# A nanobody against glycine cleavage system protein H

The target was glycine cleavage system protein H from *Victivallis vadensis*.

Target sequence: MKLYCKEHLWLERRGNDWLLGLTDYAIAMLGEIIWLEFSNSLDCEQGTAIVTLESSKIAWEIVSPVTAEVIEWNPRLQDDPGLLNRSPEQQGWFCRLRNVQPDPSVWMPCEAYLNYTEGL

Starting nanobody, numbered sequentially along its chain: QVQLQESGGGLVQAGGSLRLSCAASGRTDSILFLGWFRQAPGTEREFVAAIFWSLGSRYYADSVKGRFTISIDKAKNTVYLQMNSLKPEDTAVYYCAAKSPGNLFSVPAYWGQGTQVTVSS

Structure prediction before any mutation:
């Protein structure tokens, strides 16, 4: 099960855990990712900064869309920011989370997200 | 229809701080993000910072990253720009702007009247 929000993050269920990452749409807007930095915290609270990205155009400070335990930060992405450009919705995940309860007022299924981005 | 009202501009010495406010009213439930632009004399208006209305993810121009912080108070429909470590080159008229989601570089649909920020050396 994969969910999307209006801030262009995706959340994908993996057993009892969830992967969190950035959509193809967002990467297309940002262009080439030059630098990224994780908070590297063991947990995240909704609304707190978790990832900072820099492209040739802007710096983006991404806040957590959920309150959860962080099990793992993606070490491949930390060493190779360009992985976000090559595989944003597959290999380019930010972190693996536990104890996630997606709020249905925030999260939408893929078809709803595609309709949302087409209206942009 | 969204109306935007800036406040908090003024004169400050280099190294100082100011906090700008932008109060939004009208159809604010359709705003996806709010931001700040600035224009110095003889230059084009340039992007400064923006924040998503829903969760609060933020964007900054490289020239202000680390010095400026954008934030939101949803209860007051107000967006703030905290400007620290101000430099003379930050002198400009600062405009609050709002638009629907999409390309961050597209022209915003709604603009405030602007507030002057002057940084003396």

Every structure and every effect on binding described here came from a structure prediction model's assessment of the interface, not from experiment.

## Positions in CDR2 and CDR3

The first variant, p.Phe52Ala in the nanobody's CDR2, was disfavored by the calculation relative to the starting design, which remained the incumbent. Neither molecule could be placed reliably on the target, so no particular contact explained the difference.

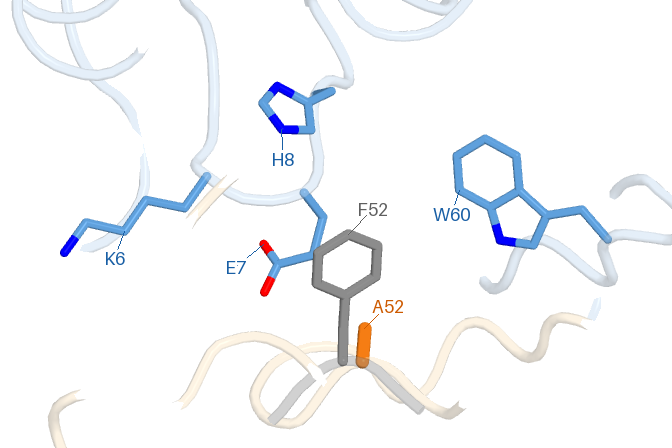
The p.Phe52Ala site with target Lys6, Glu7, His8 and Trp60, showing the old side chain in gray, the new one in orange and target residues in blue. The close-ups each come from a single predicted structure, whose polar contacts are dashed; a bond that most other predictions lack is treated as absent in the text.

In CDR3, p.Gly102Glu was inferior by the score and was dropped. It put a charged side chain in place of a flexible glycine, but with the binding mode still uncertain, the cause could not be traced.

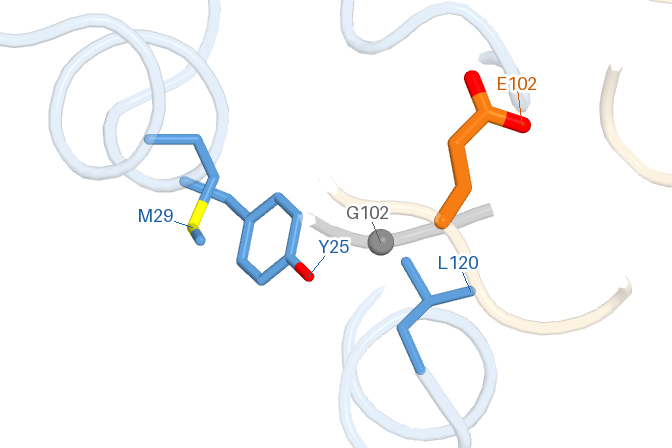
The p.Gly102Glu site with target Tyr25, Met29 and Leu120.

The CDR2 mutation p.Tyr59Phe was strongly favored and became the incumbent. A well-defined complex now emerged, with the binder's Phe59 lying against Ile58 and Trp60 on a target strand. Since only a hydroxyl had been removed, this hydrophobic patch probably suited a wholly nonpolar ring.

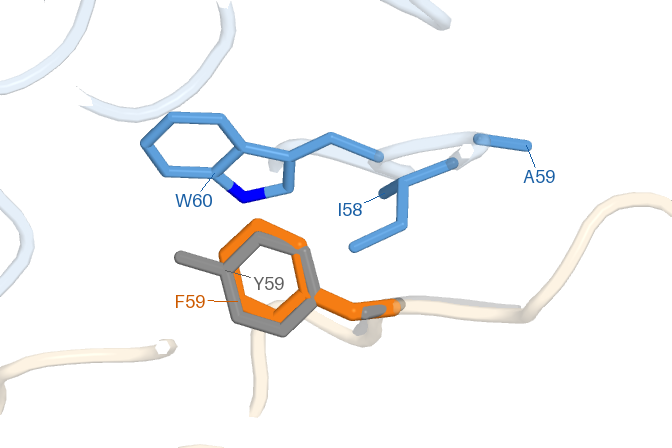
The p.Tyr59Phe site with target Ile58, Ala59 and Trp60.

Repeated on this new background, p.Phe52Ala was predicted to be severely damaging and was rejected. The binder's Phe52 had rested against target Glu7 and Trp60, and with alanine the model no longer settled on a binding mode. A methyl group presumably could not fill the space left by the ring.

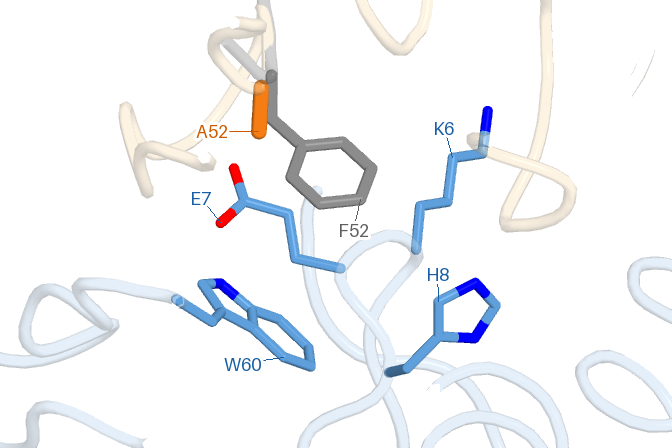
The p.Phe52Ala site with target Lys6, Glu7, His8 and Trp60.

## CDR2 at the target's Glu7 loop

The variant p.Ser54Thr was predicted to be tolerated, with no real gain, so serine stayed. Both residues hydrogen-bonded to target Glu7, as expected of small hydroxyl side chains beside a carboxylate.

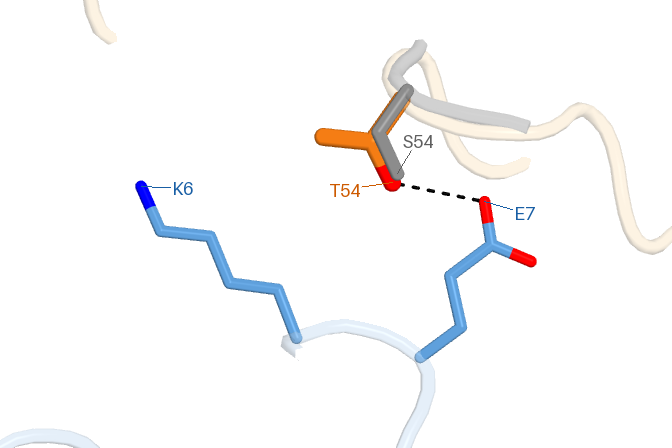
The p.Ser54Thr site with target Lys6 and Glu7.

At the same position, p.Ser54Ile was disfavored and was discarded. Isoleucine bonded to target Glu7 only through its backbone. The binder's Gly56 and Ser57 also lost their hydrogen bonds to that glutamate, although Ser57 gained contact with target Trp60. Together with the threonine result, this suggested that a hydroxyl at position 54 helped organize the loop around the carboxylate.

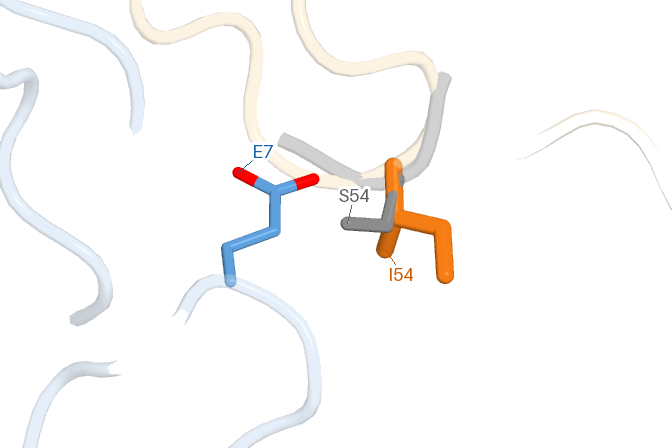
The p.Ser54Ile site with target Glu7.

For p.Leu55Gly the calculation was strongly unfavorable, and the incumbent stood. The binder's Leu55 had made a backbone hydrogen bond to target Glu7 while nestling against Glu7, Gln46 and Pro65. The glycine variant had no dependable placement, suggesting that the leucine anchored the loop.

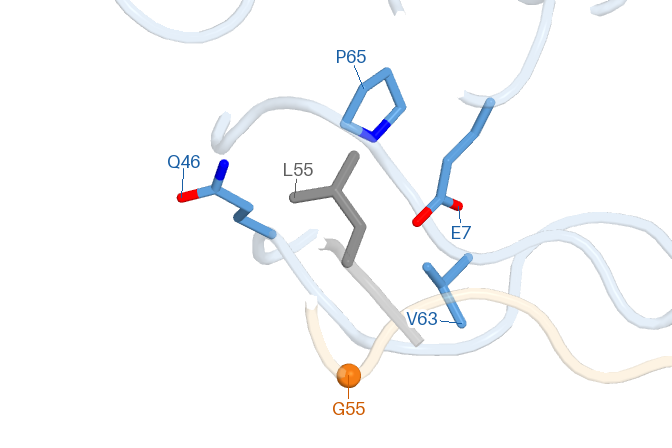
The p.Leu55Gly variant laid onto the earlier design's pose, with target Glu7, Gln46, Val63 and Pro65.

## Contacts across the three binding loops

In CDR1, p.Leu32Glu was predicted to be advantageous and was carried forward. Leucine had leaned on the target's helical Tyr116, whereas glutamate only grazed target Lys6, His8, Tyr116 and Leu120. The binder's Phe52 also gained contact with target His8. A carboxylate plausibly suited the lysine and the hydrogen-bond donors nearby, though such light contacts did not fully explain the gain.

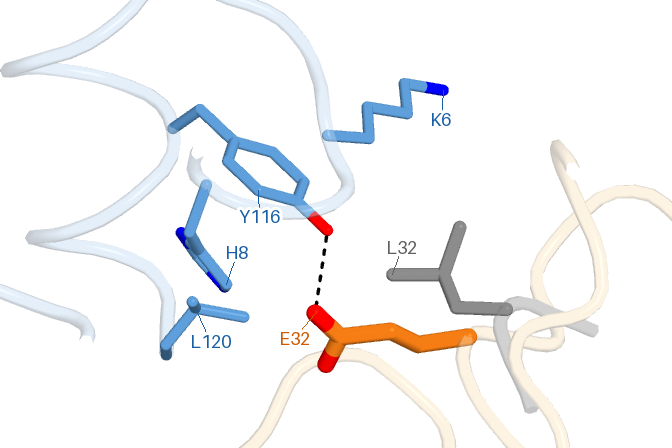
The p.Leu32Glu site with target Lys6, His8, Tyr116 and Leu120.

The CDR3 mutation p.Asn103Phe was neutral by the score and was not kept. Asparagine and phenylalanine both lay against the target's helical Met29, and the larger hydrophobic surface found no new partner.

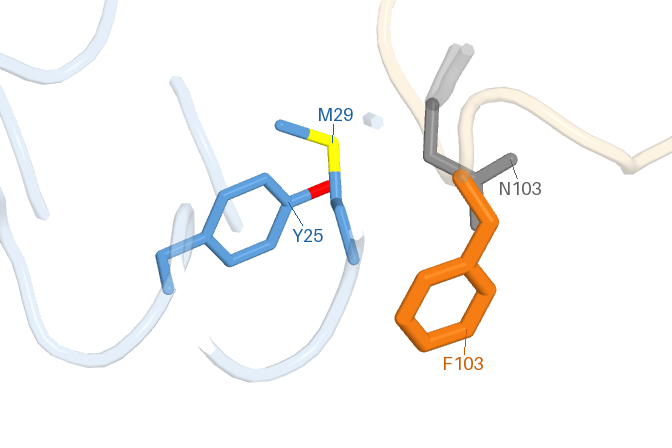
The p.Asn103Phe site with target Tyr25 and Met29.

The reversion p.Phe59Tyr in CDR2 was disfavored, so phenylalanine remained. Either ring contacted target Ile58 and Trp60, and no lost contact accounted for the decline. Tyrosine had now fared worse on two backgrounds, perhaps because its hydroxyl gave up water without finding a compensating partner.

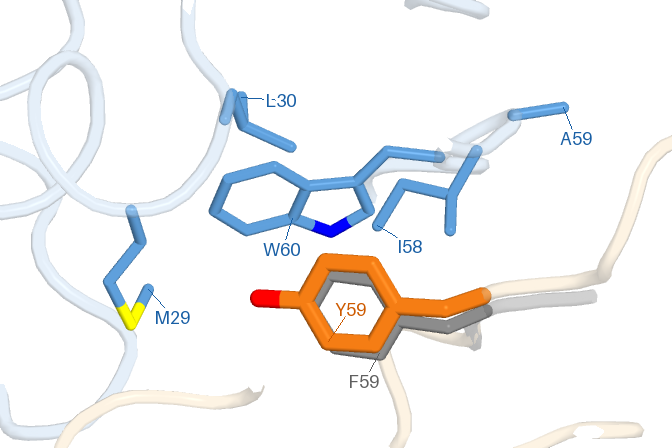
The p.Phe59Tyr site with target Met29, Leu30, Ile58, Ala59 and Trp60.

On the Glu32 background, p.Leu55Gly was far inferior by the score and was rejected. Glycine kept the backbone bond to target Glu7 but lost the leucine's packing with Glu7, Gln46 and Pro65. The binder's Ser54 hydrogen bond and Ser57 backbone bond to Glu7 also disappeared, and a new contact between binder Phe33 and target Met29 did not compensate. The leucine side chain apparently steadied its neighbors as well.

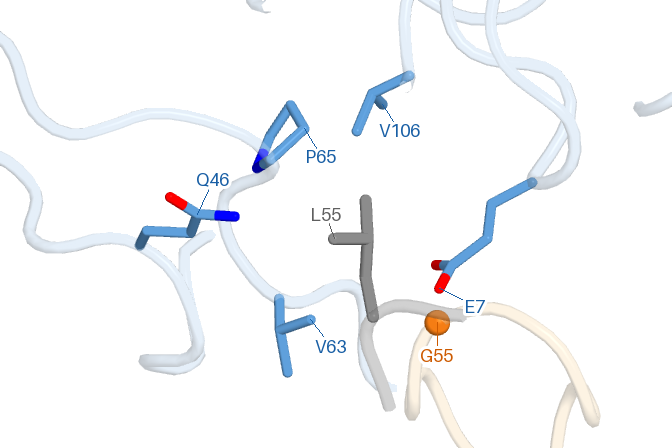
The p.Leu55Gly site with target Glu7, Gln46, Val63, Pro65 and Val106.

## CDR3 beside the target's Tyr25 and Met29

The calculation was indifferent to p.Gly102Ile, which was set aside. Glycine had brushed target Leu120, and isoleucine instead brushed target Tyr25 and Met29. Elsewhere, binder Asp62 came against target Lys57. The added bulk seemed to lie too far toward the rim to be usefully buried.

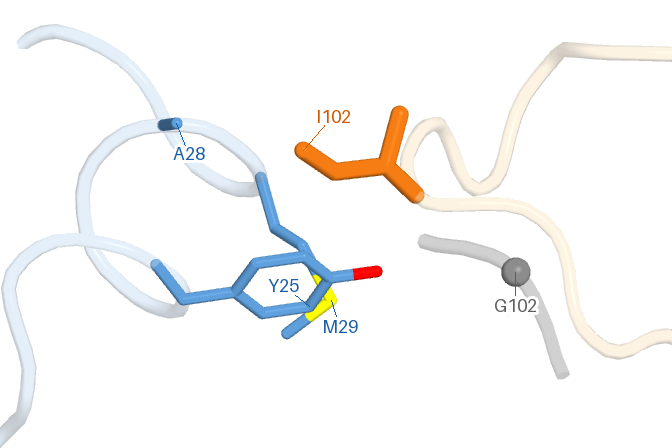
The p.Gly102Ile site, with the old binder laid onto the new pose, beside target Tyr25, Ala28 and Met29.

Next door, p.Asn103Ser was predicted to be tolerated without improving on the incumbent. Serine gave up the contact with target Met29 and only skimmed target Tyr25 and Leu120. As both a smaller and a larger residue had been neutral, position 103 probably contributed little.

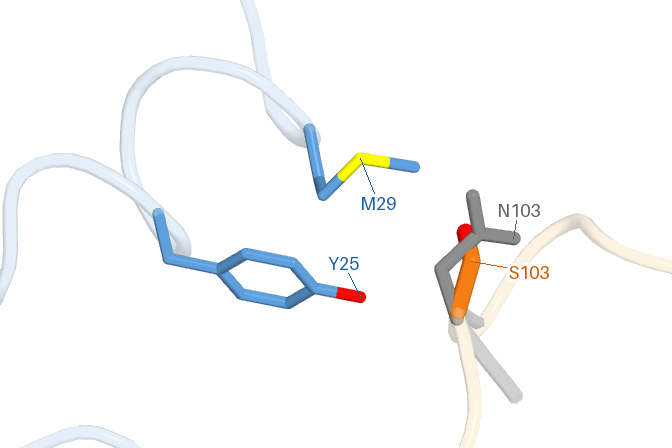
The p.Asn103Ser site with target Tyr25 and Met29.

With p.Phe105Trp the score was essentially unchanged, and phenylalanine was retained. It had contacted target Met29, Lys57 and Ile58. Tryptophan kept the Ile58 contact and hydrogen-bonded to the Met29 backbone, so a polar gain may have balanced the lost packing.

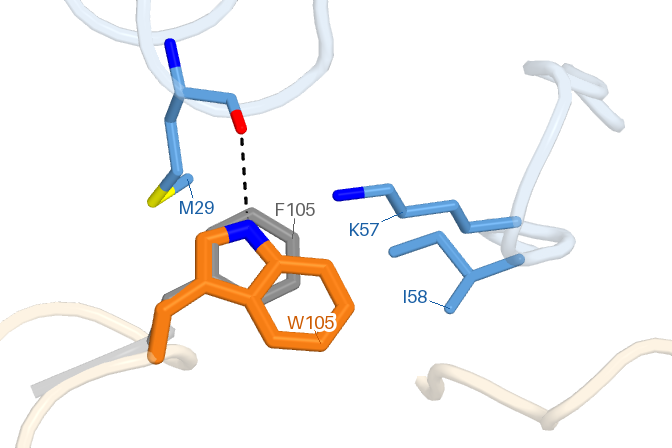
The p.Phe105Trp site with target Met29, Lys57 and Ile58.

## CDR2 along the target strand, and the CDR3 rim

The mutation p.Arg58Phe was predicted to be highly damaging and was discarded. The binder's Arg58 had engaged target Glu61 through a main-chain hydrogen bond, packing and a salt bridge. Phenylalanine preserved the first two but could not pair with the charge, the likeliest cause of the decline. Contact with target Ala59 shifted from binder Lys65 to Tyr60, and new links from binder Gly102 to target Tyr25 and from binder Leu104 to target Met29 did not offset the loss.

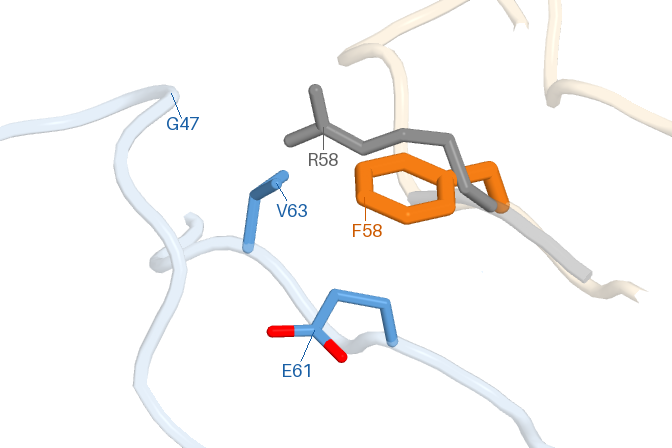
The p.Arg58Phe site with target Gly47, Glu61 and Val63.

By contrast, p.Ser57Gly was superior by the score and became the incumbent. Serine had hydrogen-bonded through its side chain to target Glu7 and the Val63 backbone. Glycine kept only the backbone bond to Glu7, while binder Leu104 gained contact with target Met29. Losing hydrogen bonds did not explain an improvement, but glycine may have relieved crowding or allowed an easier turn.

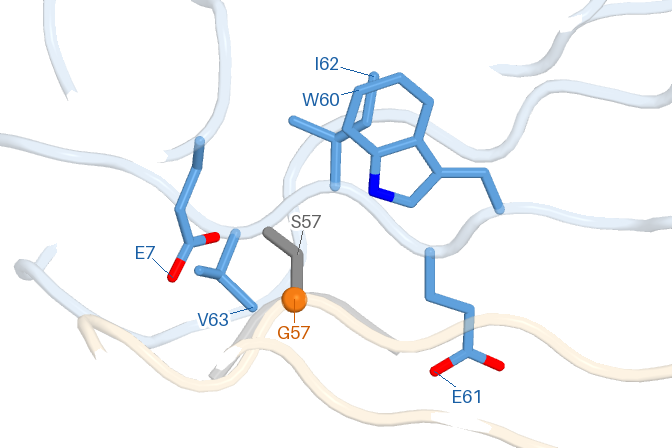
The p.Ser57Gly site with target Glu7, Trp60, Glu61, Ile62 and Val63.

With Gly57 in place, p.Leu55Gly was strongly disfavored once more and was not adopted. Position 55 lost all lasting contact with target Glu7, Gln46 and Pro65, and the binder's Gly56 and Gly57 lost their backbone bonds to Glu7. New contacts from binder Phe33 to target Met29 and from binder Phe59 to target Leu30 were no substitute. Three consecutive glycines probably left the loop too mobile to hold the glutamate.

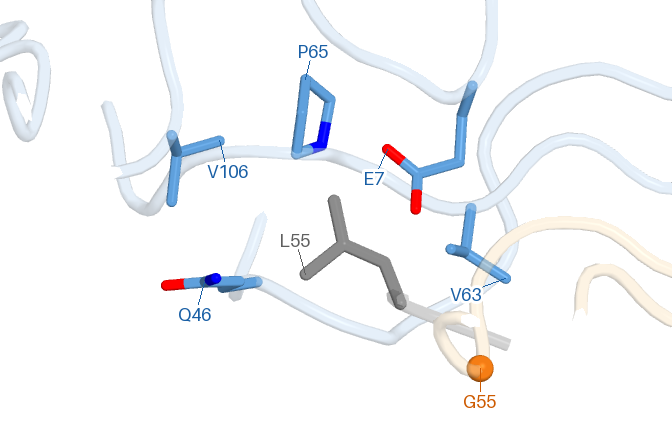
The p.Leu55Gly site with target Glu7, Gln46, Val63, Pro65 and Val106.

In CDR3, p.Gly102Met proved neutral in the calculation, and glycine stayed. Methionine added a glancing contact with target Met29 to those with Tyr25 and Leu120. Meanwhile, binder Glu32 exchanged a hydrogen bond to target His8 for a salt bridge with target Lys6. As with isoleucine, extra hydrophobic bulk brought no predicted benefit.

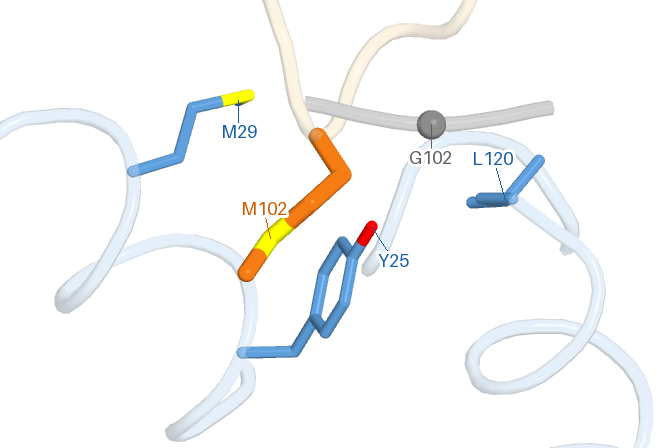
The p.Gly102Met site with target Tyr25, Met29 and Leu120.

## The assembled interface

The best design combined p.Leu32Glu, p.Ser57Gly and p.Tyr59Phe. It was far superior to the starting nanobody by the score, and its interface was predicted with confidence.

Final sequence: QVQLQESGGGLVQAGGSLRLSCAASGRTDSIEFLGWFRQAPGTEREFVAAIFWSLGGRFYADSVKGRFTISIDKAKNTVYLQMNSLKPEDTAVYYCAAKSPGNLFSVPAYWGQGTQVTVSS

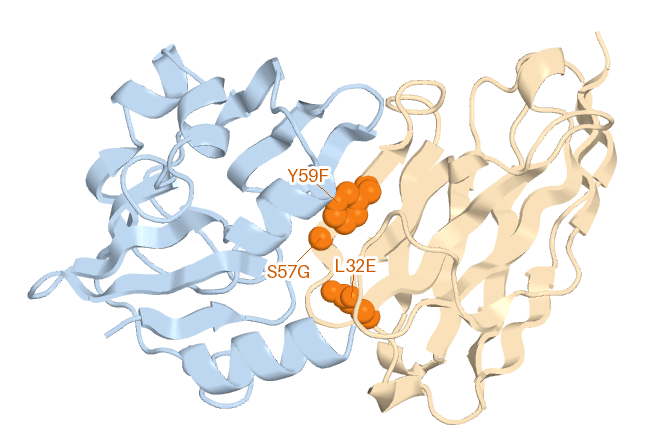
The final complex, with the target in pale blue, the binder in pale orange and side chains that differ from the start as orange spheres.

The predictions favored an interface carried by CDR2. Around target Glu7, they called for a small hydroxyl residue at binder position 54, leucine at 55 to reach target Gln46 and Pro65, and glycine rather than serine at 57, with the backbone of residues 55 to 57 bonding to the glutamate. Along the target strand, they favored phenylalanine at 52 and 59 flanking target Trp60, and a positively charged arginine at 58 opposite target Glu61. Binder Tyr60 and Asp62 extended the main-chain pairing to target Ala59 and Lys57, although these framework positions were never varied.

In CDR1, glutamate was preferred to leucine at position 32, where it hydrogen-bonded to target His8 and Tyr116 in the final model. CDR3 supplied nonpolar contacts through Pro101, Leu104 and Phe105, but the substitutions tried at 102, 103 and 105 gained nothing. The changes to avoid, by these predictions, were stripping the side chain at 52 or 55, replacing the hydroxyl at 54 with hydrophobic bulk, removing the charge at 58 and adding a hydroxyl at 59. Glutamate at 102 was also disfavored, though only before a clear binding mode had emerged.